Nanobody mutations against a Pseudomonas LysR-type protein

A loop proline, preceded by two aspartates and flanked by a helix and a short strand, marked the site on the target, an HTH lysR-type domain-containing protein from an unclassified Pseudomonas. All structures and outcomes here came from computation, not measurement.

Target, possibly one domain of the protein: MLDDLHSTDLNLMVVFATLMHERSVTLCAARLAVRQSTISGSLARLRTLFDDPLFIRAGRGVRPTQKALELARSIGPALELLHAALTHDCSSLSTESPTESPTQAIPNP

Starting nanobody: DVQLVESGGGLVQPGGSLRLSCAASESIISKGTMAWYRQGPGEQRELVAVIYLDGRTDYADSVKGRFTISRDNAKNMVYLLMSNLRPEDTAVYYCNRIDAEPWGQGTQVTVSS

A model of the two together, with the target as the first chain:
């Protein structure tokens, strides 16, 4: 079961979901703080993985293919579950020490 | 090794038409999705047209309405009919499956007066 996941770079799923949201390689790169060439390389790998273009040039950005729309229905919720698990498992004990909704900041290492 | 041979390129005037051909082995055709890409001078290769096994097609906006991808499974051929050509369509054109390497040598299309 997990053997297929072991051989797959799951960070590609984050790129996929970000492209689904941004519809722009440039904005996707900016949001993930990487170069556009990194996104283009990730898209090529995603295309190989799913045997589909996933995104095609449209206007100033990209539009998803039908396959990409179908995949988003599974990949989106899966990433939300993973995110929820990471938030639940972070070092803070939110169940005993609730705080006001602060500006989210990525913790330093 | 899988063989892909692109042909039909050439020099054409703006507004002209050209039909590119791609000879592919049956094992490539039987895997379904085929596409045409192009690479202009100093540019990265970009996908311009795709045809699925079920016959659906899709196109980059820059060529939509001017280019038509088709296939002939009996002849193991994929085609790109290009019409109303513009100088910006000048590129080397390649056909392949979406996820395949290696690439063929491509066929040069040059649109100039």
């Amino acid at each position: 079961m997990l053997d297929d996941l072991h051989s797959t770079d799951l960070n590609l799923m984050v790129v996929f979901a970000t492209l689904m949201h941004e519809r722009s390689v440039t904005l996707c790169a900016a949001r993930l703080a990487v170069r556009q060439s990194t996104i283009s390389g990730s898209l090529a790998r995603l295309r190989t993985l799913f045997d589909d273009p996933l995104f095609i040039r449209a206007g100033r950005g990209v539009r998803p293919t039908q396959k990409a729309l179908e995949l988003a229905r599974s990949i989106g919720p899966a990433l939300e579950l993973l995110h929820a698990a990471l938030t639940h498992d972070c070092s803070s004990l939110s169940t005993e020490s609730p705080t006001e909704s602060p500006t989210q900041a990525i913790p330093n290492p | 090794d899988v063989q892909l041979v692109e042909s039909g390129g050439g020099l054409v005037q703006p507004g002209g038409s050209l039909r590119l051909s791609c000879a592919a082995s049956e094992s490539i055709i039987s895997k379904g999705t085929m596409a045409w890409y192009r690479q202009g001078p100093g540019e990265q290769r970009e996908l311009v047209a795709v045809i699925y096994l079920d016959g659906r097609t899709d196109y980059a906006d820059s060529v939509k309405g001017r280019f038509t991808i088709s296939r002939d499974n009996a002849k193991n051929m994929v085609y790109l009919l290009m019409s109303n050509l513009r100088p910006e369509d000048t590129a080397v054109y390649y056909c392949n499956r979406i996820d395949a390497e290696p690439w063929g040598q491509g066929t040069q299309v040059t649109v100039s007066s």

Numbering ran sequentially along each chain. Each step mutated the template, the best nanobody so far, and was compared with it.

The first step was Lys31→Ser/Asp58→Ser. Lys31 in CDR1 had no steady contact, while Asp58 in CDR2 lay against target Ile56 and formed a salt bridge with target Arg63. The pair likely made a looser binder. Ser31 made no steady contact either, and Ser58 only grazed both partners. The lost bridge was the probable cause, though it was not tested alone.

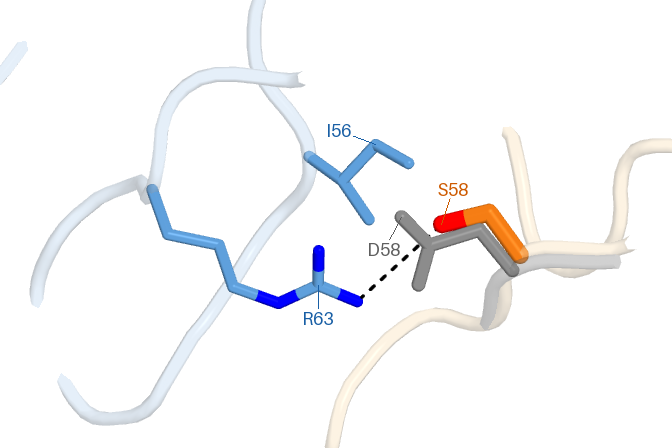
Asp58→Ser beside target Ile56 and Arg63, with the old side chain gray, the new one orange and target residues blue. Throughout, dashed lines are the polar contacts of just the one model drawn; the text goes by what most predictions agree on, which may be fewer bonds.

Consider Asp99→Phe in CDR3, where the aspartate brushed Arg47 and Thr48 on the target helix. Predicted affinity fell sharply. No reliable pose emerged, perhaps because the ring was too bulky to fit beside the helix.

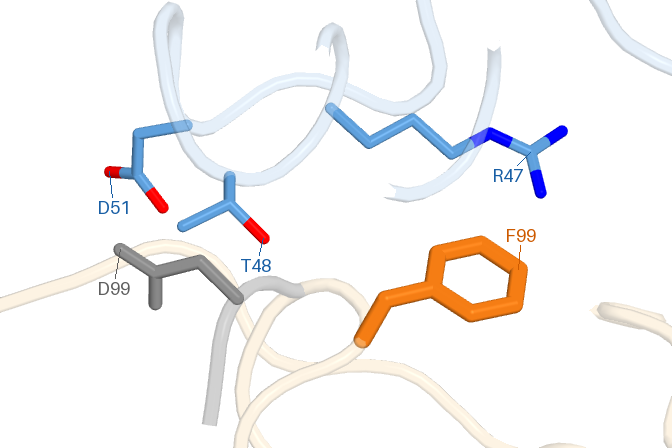
Asp99→Phe overlaid on the template's pose, near target Arg47, Thr48 and Asp51.

Tyr52→Thr replaced a CDR2 residue that hydrogen-bonded to target Asp52. Here is what it did in the prediction: it lowered affinity greatly. The binder could not be placed with confidence, and threonine was probably too short to reach the carboxylate.

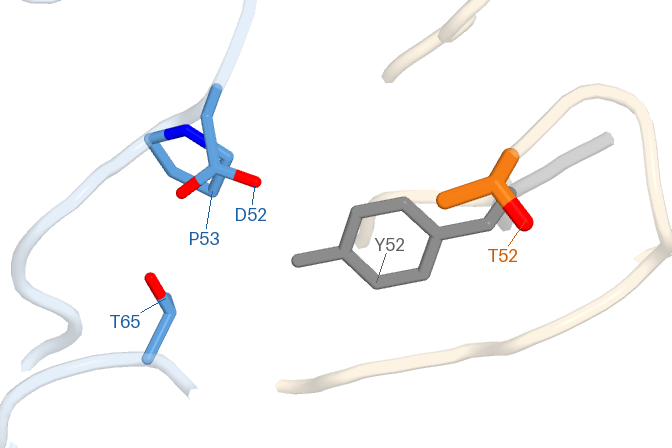
Tyr52→Thr with target Asp52, Pro53 and Thr65.

Arg56→His/Tyr59→Thr changed two CDR2 residues. Arg56 had skimmed target Gln66, and the backbone of Tyr59 had hydrogen-bonded to target Arg63. The pair likely made a much looser binder. Its pose was uncertain, and the old contacts did not reveal which mutation was responsible.

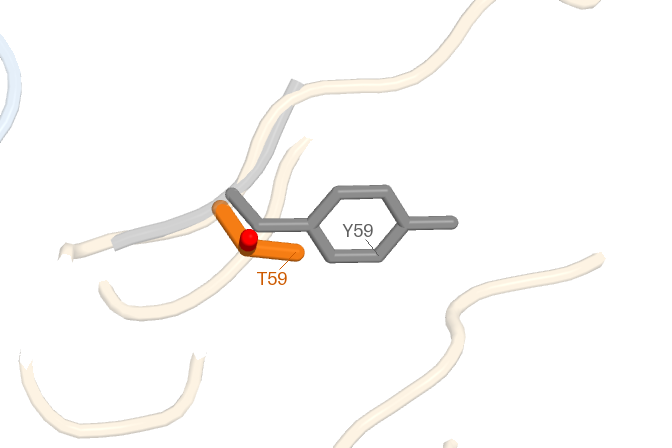
Tyr59→Thr, with no target residue near enough to draw.

Next came Val50→Ile, at a CDR2 position resting on target Pro53. Modelled affinity dropped steeply. The loss of a dependable pose over one added carbon suggested a snug fit against the proline ring.

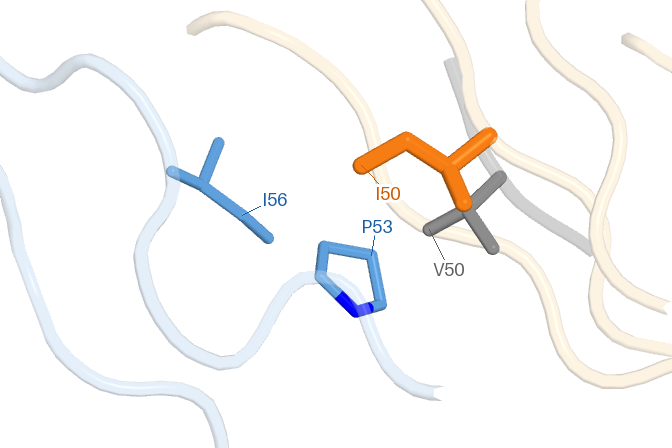
Val50→Ile with target Pro53 and Ile56.

In Thr33→His/Ile98→Lys, the CDR1 threonine had lightly touched target Asp51, and the CDR3 isoleucine had packed against target Arg47, Asp52 and Pro53. Together the mutations greatly lowered predicted affinity. No convincing complex formed. Lysine may have spoiled the nonpolar packing and brought positive charge near Arg47, but the larger histidine could also have interfered.

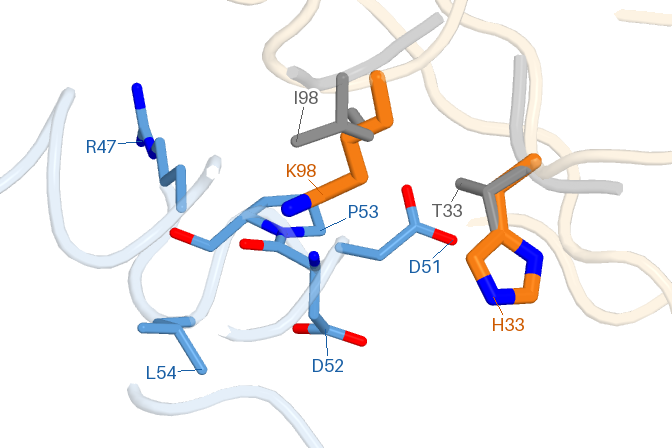
Thr33→His/Ile98→Lys overlaid on the template's pose, near target Arg47, Asp51, Asp52 and Pro53.

Tyr52→Phe/Ile98→Lys removed the hydroxyl from the residue bonding to target Asp52 and again replaced the isoleucine on target Pro53. This likely made a far looser binder. The pose was again unresolved. Lys98 was common to both pairs, but phenylalanine's inability to bond to the carboxylate was an equally plausible cause.

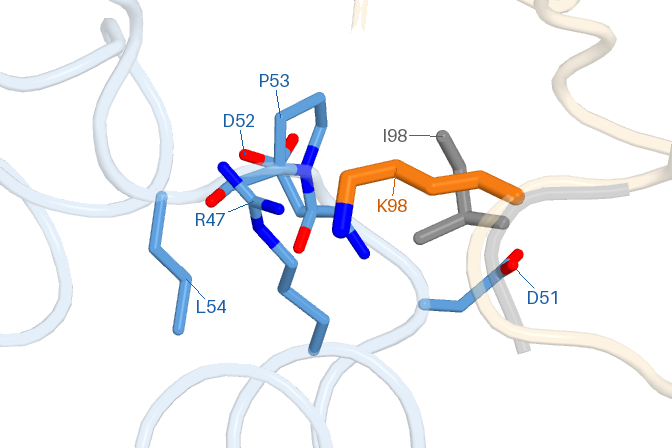
Ile98→Lys overlaid on the template's pose, near target Arg47, Asp51, Asp52 and Pro53.

Consider Tyr59→Glu, at the residue whose backbone bonded to target Arg63. Predicted affinity was neither appreciably raised nor lowered, and the template stayed. Glu59 kept the bond, consistent with a contact that needed the main chain rather than the ring.

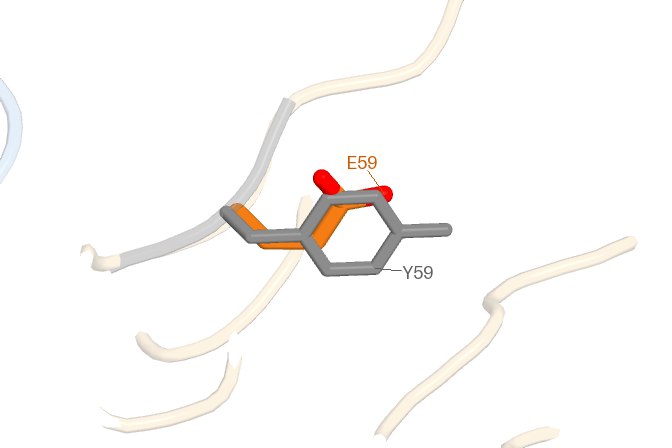
Tyr59→Glu, with no target residue close enough to show.

Tyr52→Arg revisited the hydrogen bond to target Asp52. It raised computed affinity, and the variant became the template. Arg52 formed a salt bridge with that aspartate, and binder Thr33 gained a backbone hydrogen bond to target Asp51. Arginine's reach and positive charge apparently suited this acidic loop.

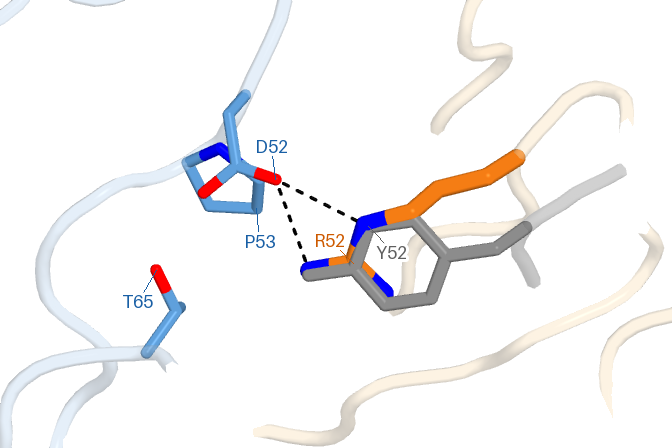
Tyr52→Arg with target Asp52, Pro53 and Thr65.

Gly32→Phe altered a CDR1 residue in marginal contact with target Asp51. It likely made the binder much looser. Phe32 still only grazed Asp51, while binder Ile98 lost its packing on that residue. The ring, or the loss of glycine's backbone freedom, may have unsettled the neighboring loops.

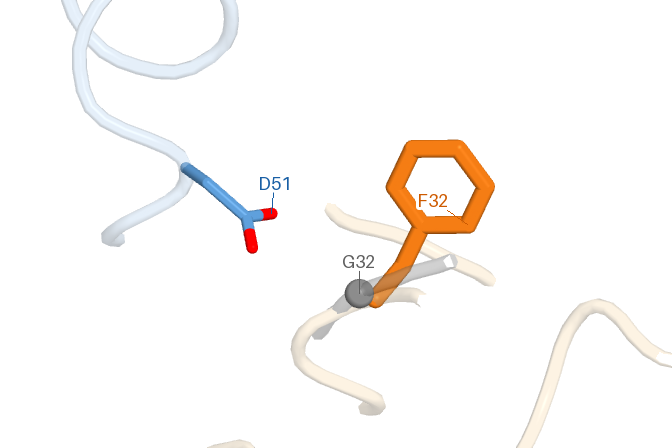
Gly32→Phe beside target Asp51.

Consider Arg52→Ile, at the salt bridge to target Asp52. Expected affinity was sharply lowered. Ile52 scarcely reached the aspartate, and binder Asp61 traded its salt bridge with target Arg63 for a hydrogen bond to the backbone of target Gly59. Position 52 seemed to need a long side chain with a hydrogen-bond donor at its tip.

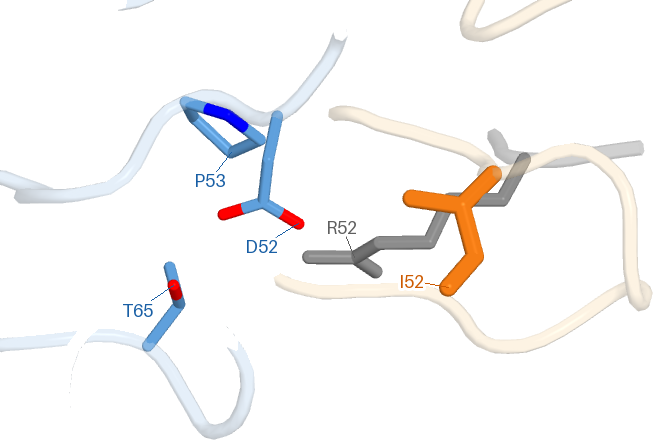
Arg52→Ile with target Asp52, Pro53 and Thr65.

Asp99→Leu returned to CDR3. In the current template, Asp99 packed against target Ala44 and Arg47, formed a salt bridge with the latter, and made a backbone hydrogen bond to target Thr48. The mutation cut predicted affinity heavily. No trustworthy pose remained, and as with phenylalanine, a bulky nonpolar group seemed ill suited to this spot.

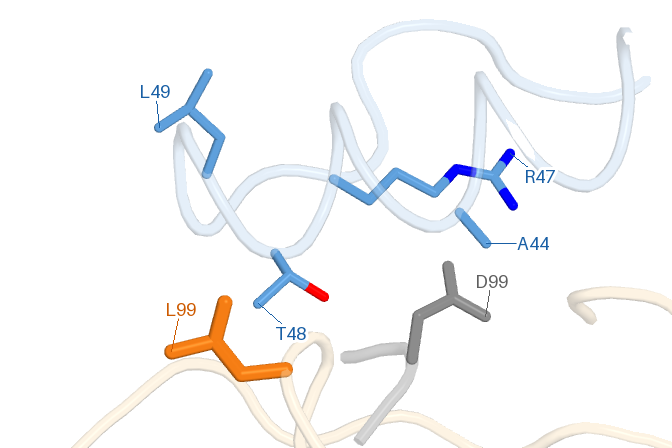
Asp99→Leu overlaid on the template's pose, near target Ala44, Arg47 and Thr48.

Asp99→Ser replaced the same aspartate against the target helix. It likely made a tighter binder and was carried forward. Ser99 kept the packing on target Ala44 and Arg47 and the backbone bond to Thr48, without the salt bridge. Small size therefore appeared to matter more than charge.

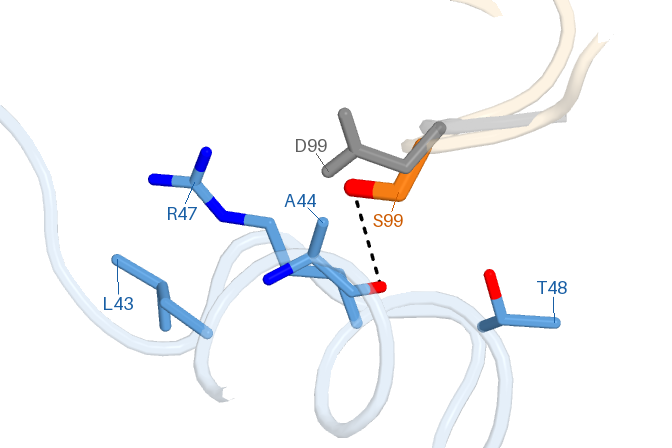
Asp99→Ser with target Leu43, Ala44, Arg47 and Thr48.

Consider Tyr59→His/Ser99→Gly. These residues made backbone bonds to target Arg63 and Thr48 respectively, and the serine also lay against the helix. Predicted affinity rose, and both mutations entered the template. Both bonds survived, although Gly99 gave up the packing on target Ala44 and Arg47. Glycine fitted the apparent preference for a small residue, but the gain could not be assigned to either mutation.

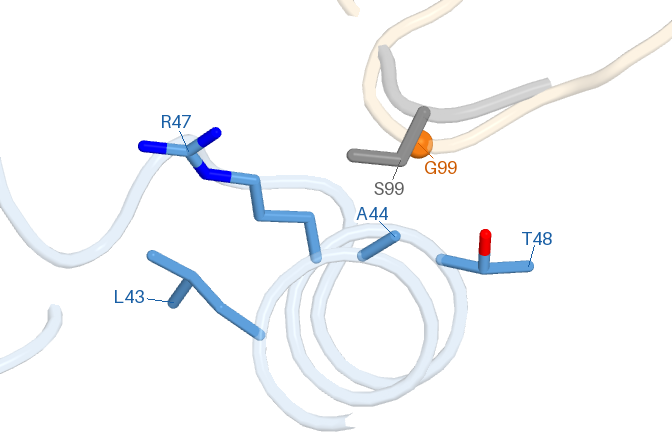
Ser99→Gly with target Leu43, Ala44, Arg47 and Thr48.

Val50→Leu/Asp58→Asn changed the valine on target Pro53 and the aspartate that met target Ile56 and Arg63. The modelled effect was a large loss of affinity. The binder found no credible pose. Crowding at the proline and loss of the salt bridge were both possible reasons.

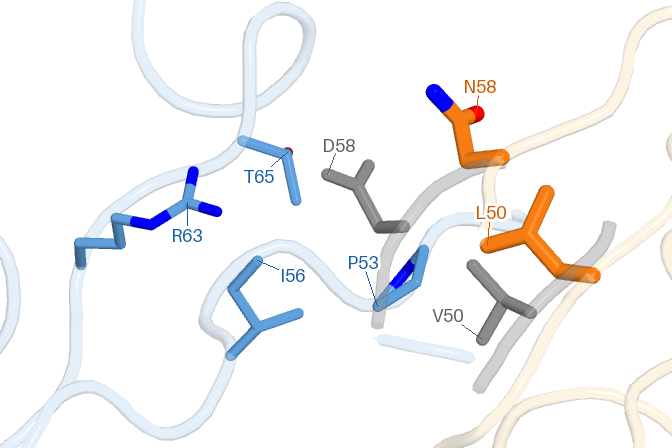
Val50→Leu/Asp58→Asn with target Pro53, Ile56, Arg63 and Thr65.

Val50→Ile/Ile98→Trp enlarged two residues on target Pro53, of which Ile98 also contacted target Arg47, Asp51 and Asp52. The pair likely made a far looser binder. Its placement was uncertain. Ile50 alone had done the same in the starting design, so little could be inferred about tryptophan.

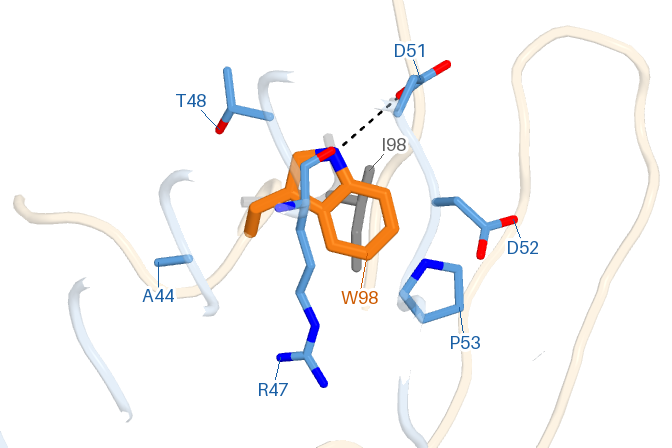
Ile98→Trp overlaid with target Ala44, Arg47, Thr48, Asp51, Asp52 and Pro53.

Consider Gly32→Pro/Ile98→Leu, with the glycine at the edge of target Asp51 and the isoleucine against target Arg47, Asp51, Asp52 and Pro53. Computed affinity was lowered. Both new residues kept those contacts, but binder Gly99 lost its backbone bond to target Thr48. Either a stiffer CDR1 or leucine's different branching might have shifted CDR3.

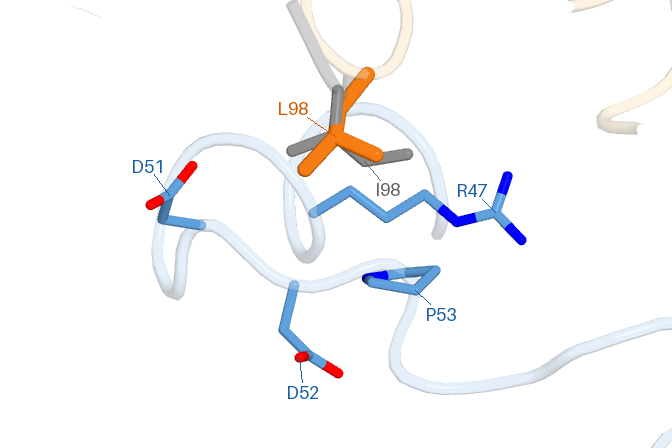
Ile98→Leu with target Arg47, Asp51, Asp52 and Pro53.

The best design carried Tyr52→Arg/Tyr59→His/Asp99→Gly. Its interface was modelled with confidence, and it was predicted to bind far better than the starting nanobody.

Final nanobody: DVQLVESGGGLVQPGGSLRLSCAASESIISKGTMAWYRQGPGEQRELVAVIRLDGRTDHADSVKGRFTISRDNAKNMVYLLMSNLRPEDTAVYYCNRIGAEPWGQGTQVTVSS

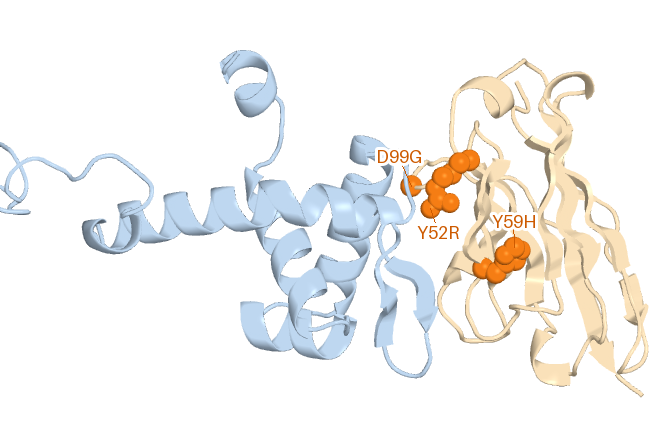
The final complex, with the target pale blue, the binder pale orange and the changed side chains as orange spheres.

The predictions favored a close nonpolar fit around target Pro53, supplied by binder Val50 and Ile98, with polar contacts on either side. On the acidic loop, they favored a long, positive side chain at binder position 52 to meet target Asp52, while binder Thr33 hydrogen-bonded to target Asp51. On the strand, binder Asp58 and framework Asp61 paired with target Arg63, and Asp61 also bonded backbone to backbone with target Arg57. Binder position 59 contributed through its main chain and accommodated tyrosine, glutamate or histidine. Against the helix, the preference was for serine or glycine at binder position 99, keeping the backbone bond to target Thr48.

The predictions disfavored bulky nonpolar residues at binder position 99, short or nonpolar ones at 52, enlarging Val50 and putting a ring in place of Gly32. Every variant that replaced binder Asp58 or Ile98 also fared worse, although each carried a second mutation, so the case for keeping those two was less direct.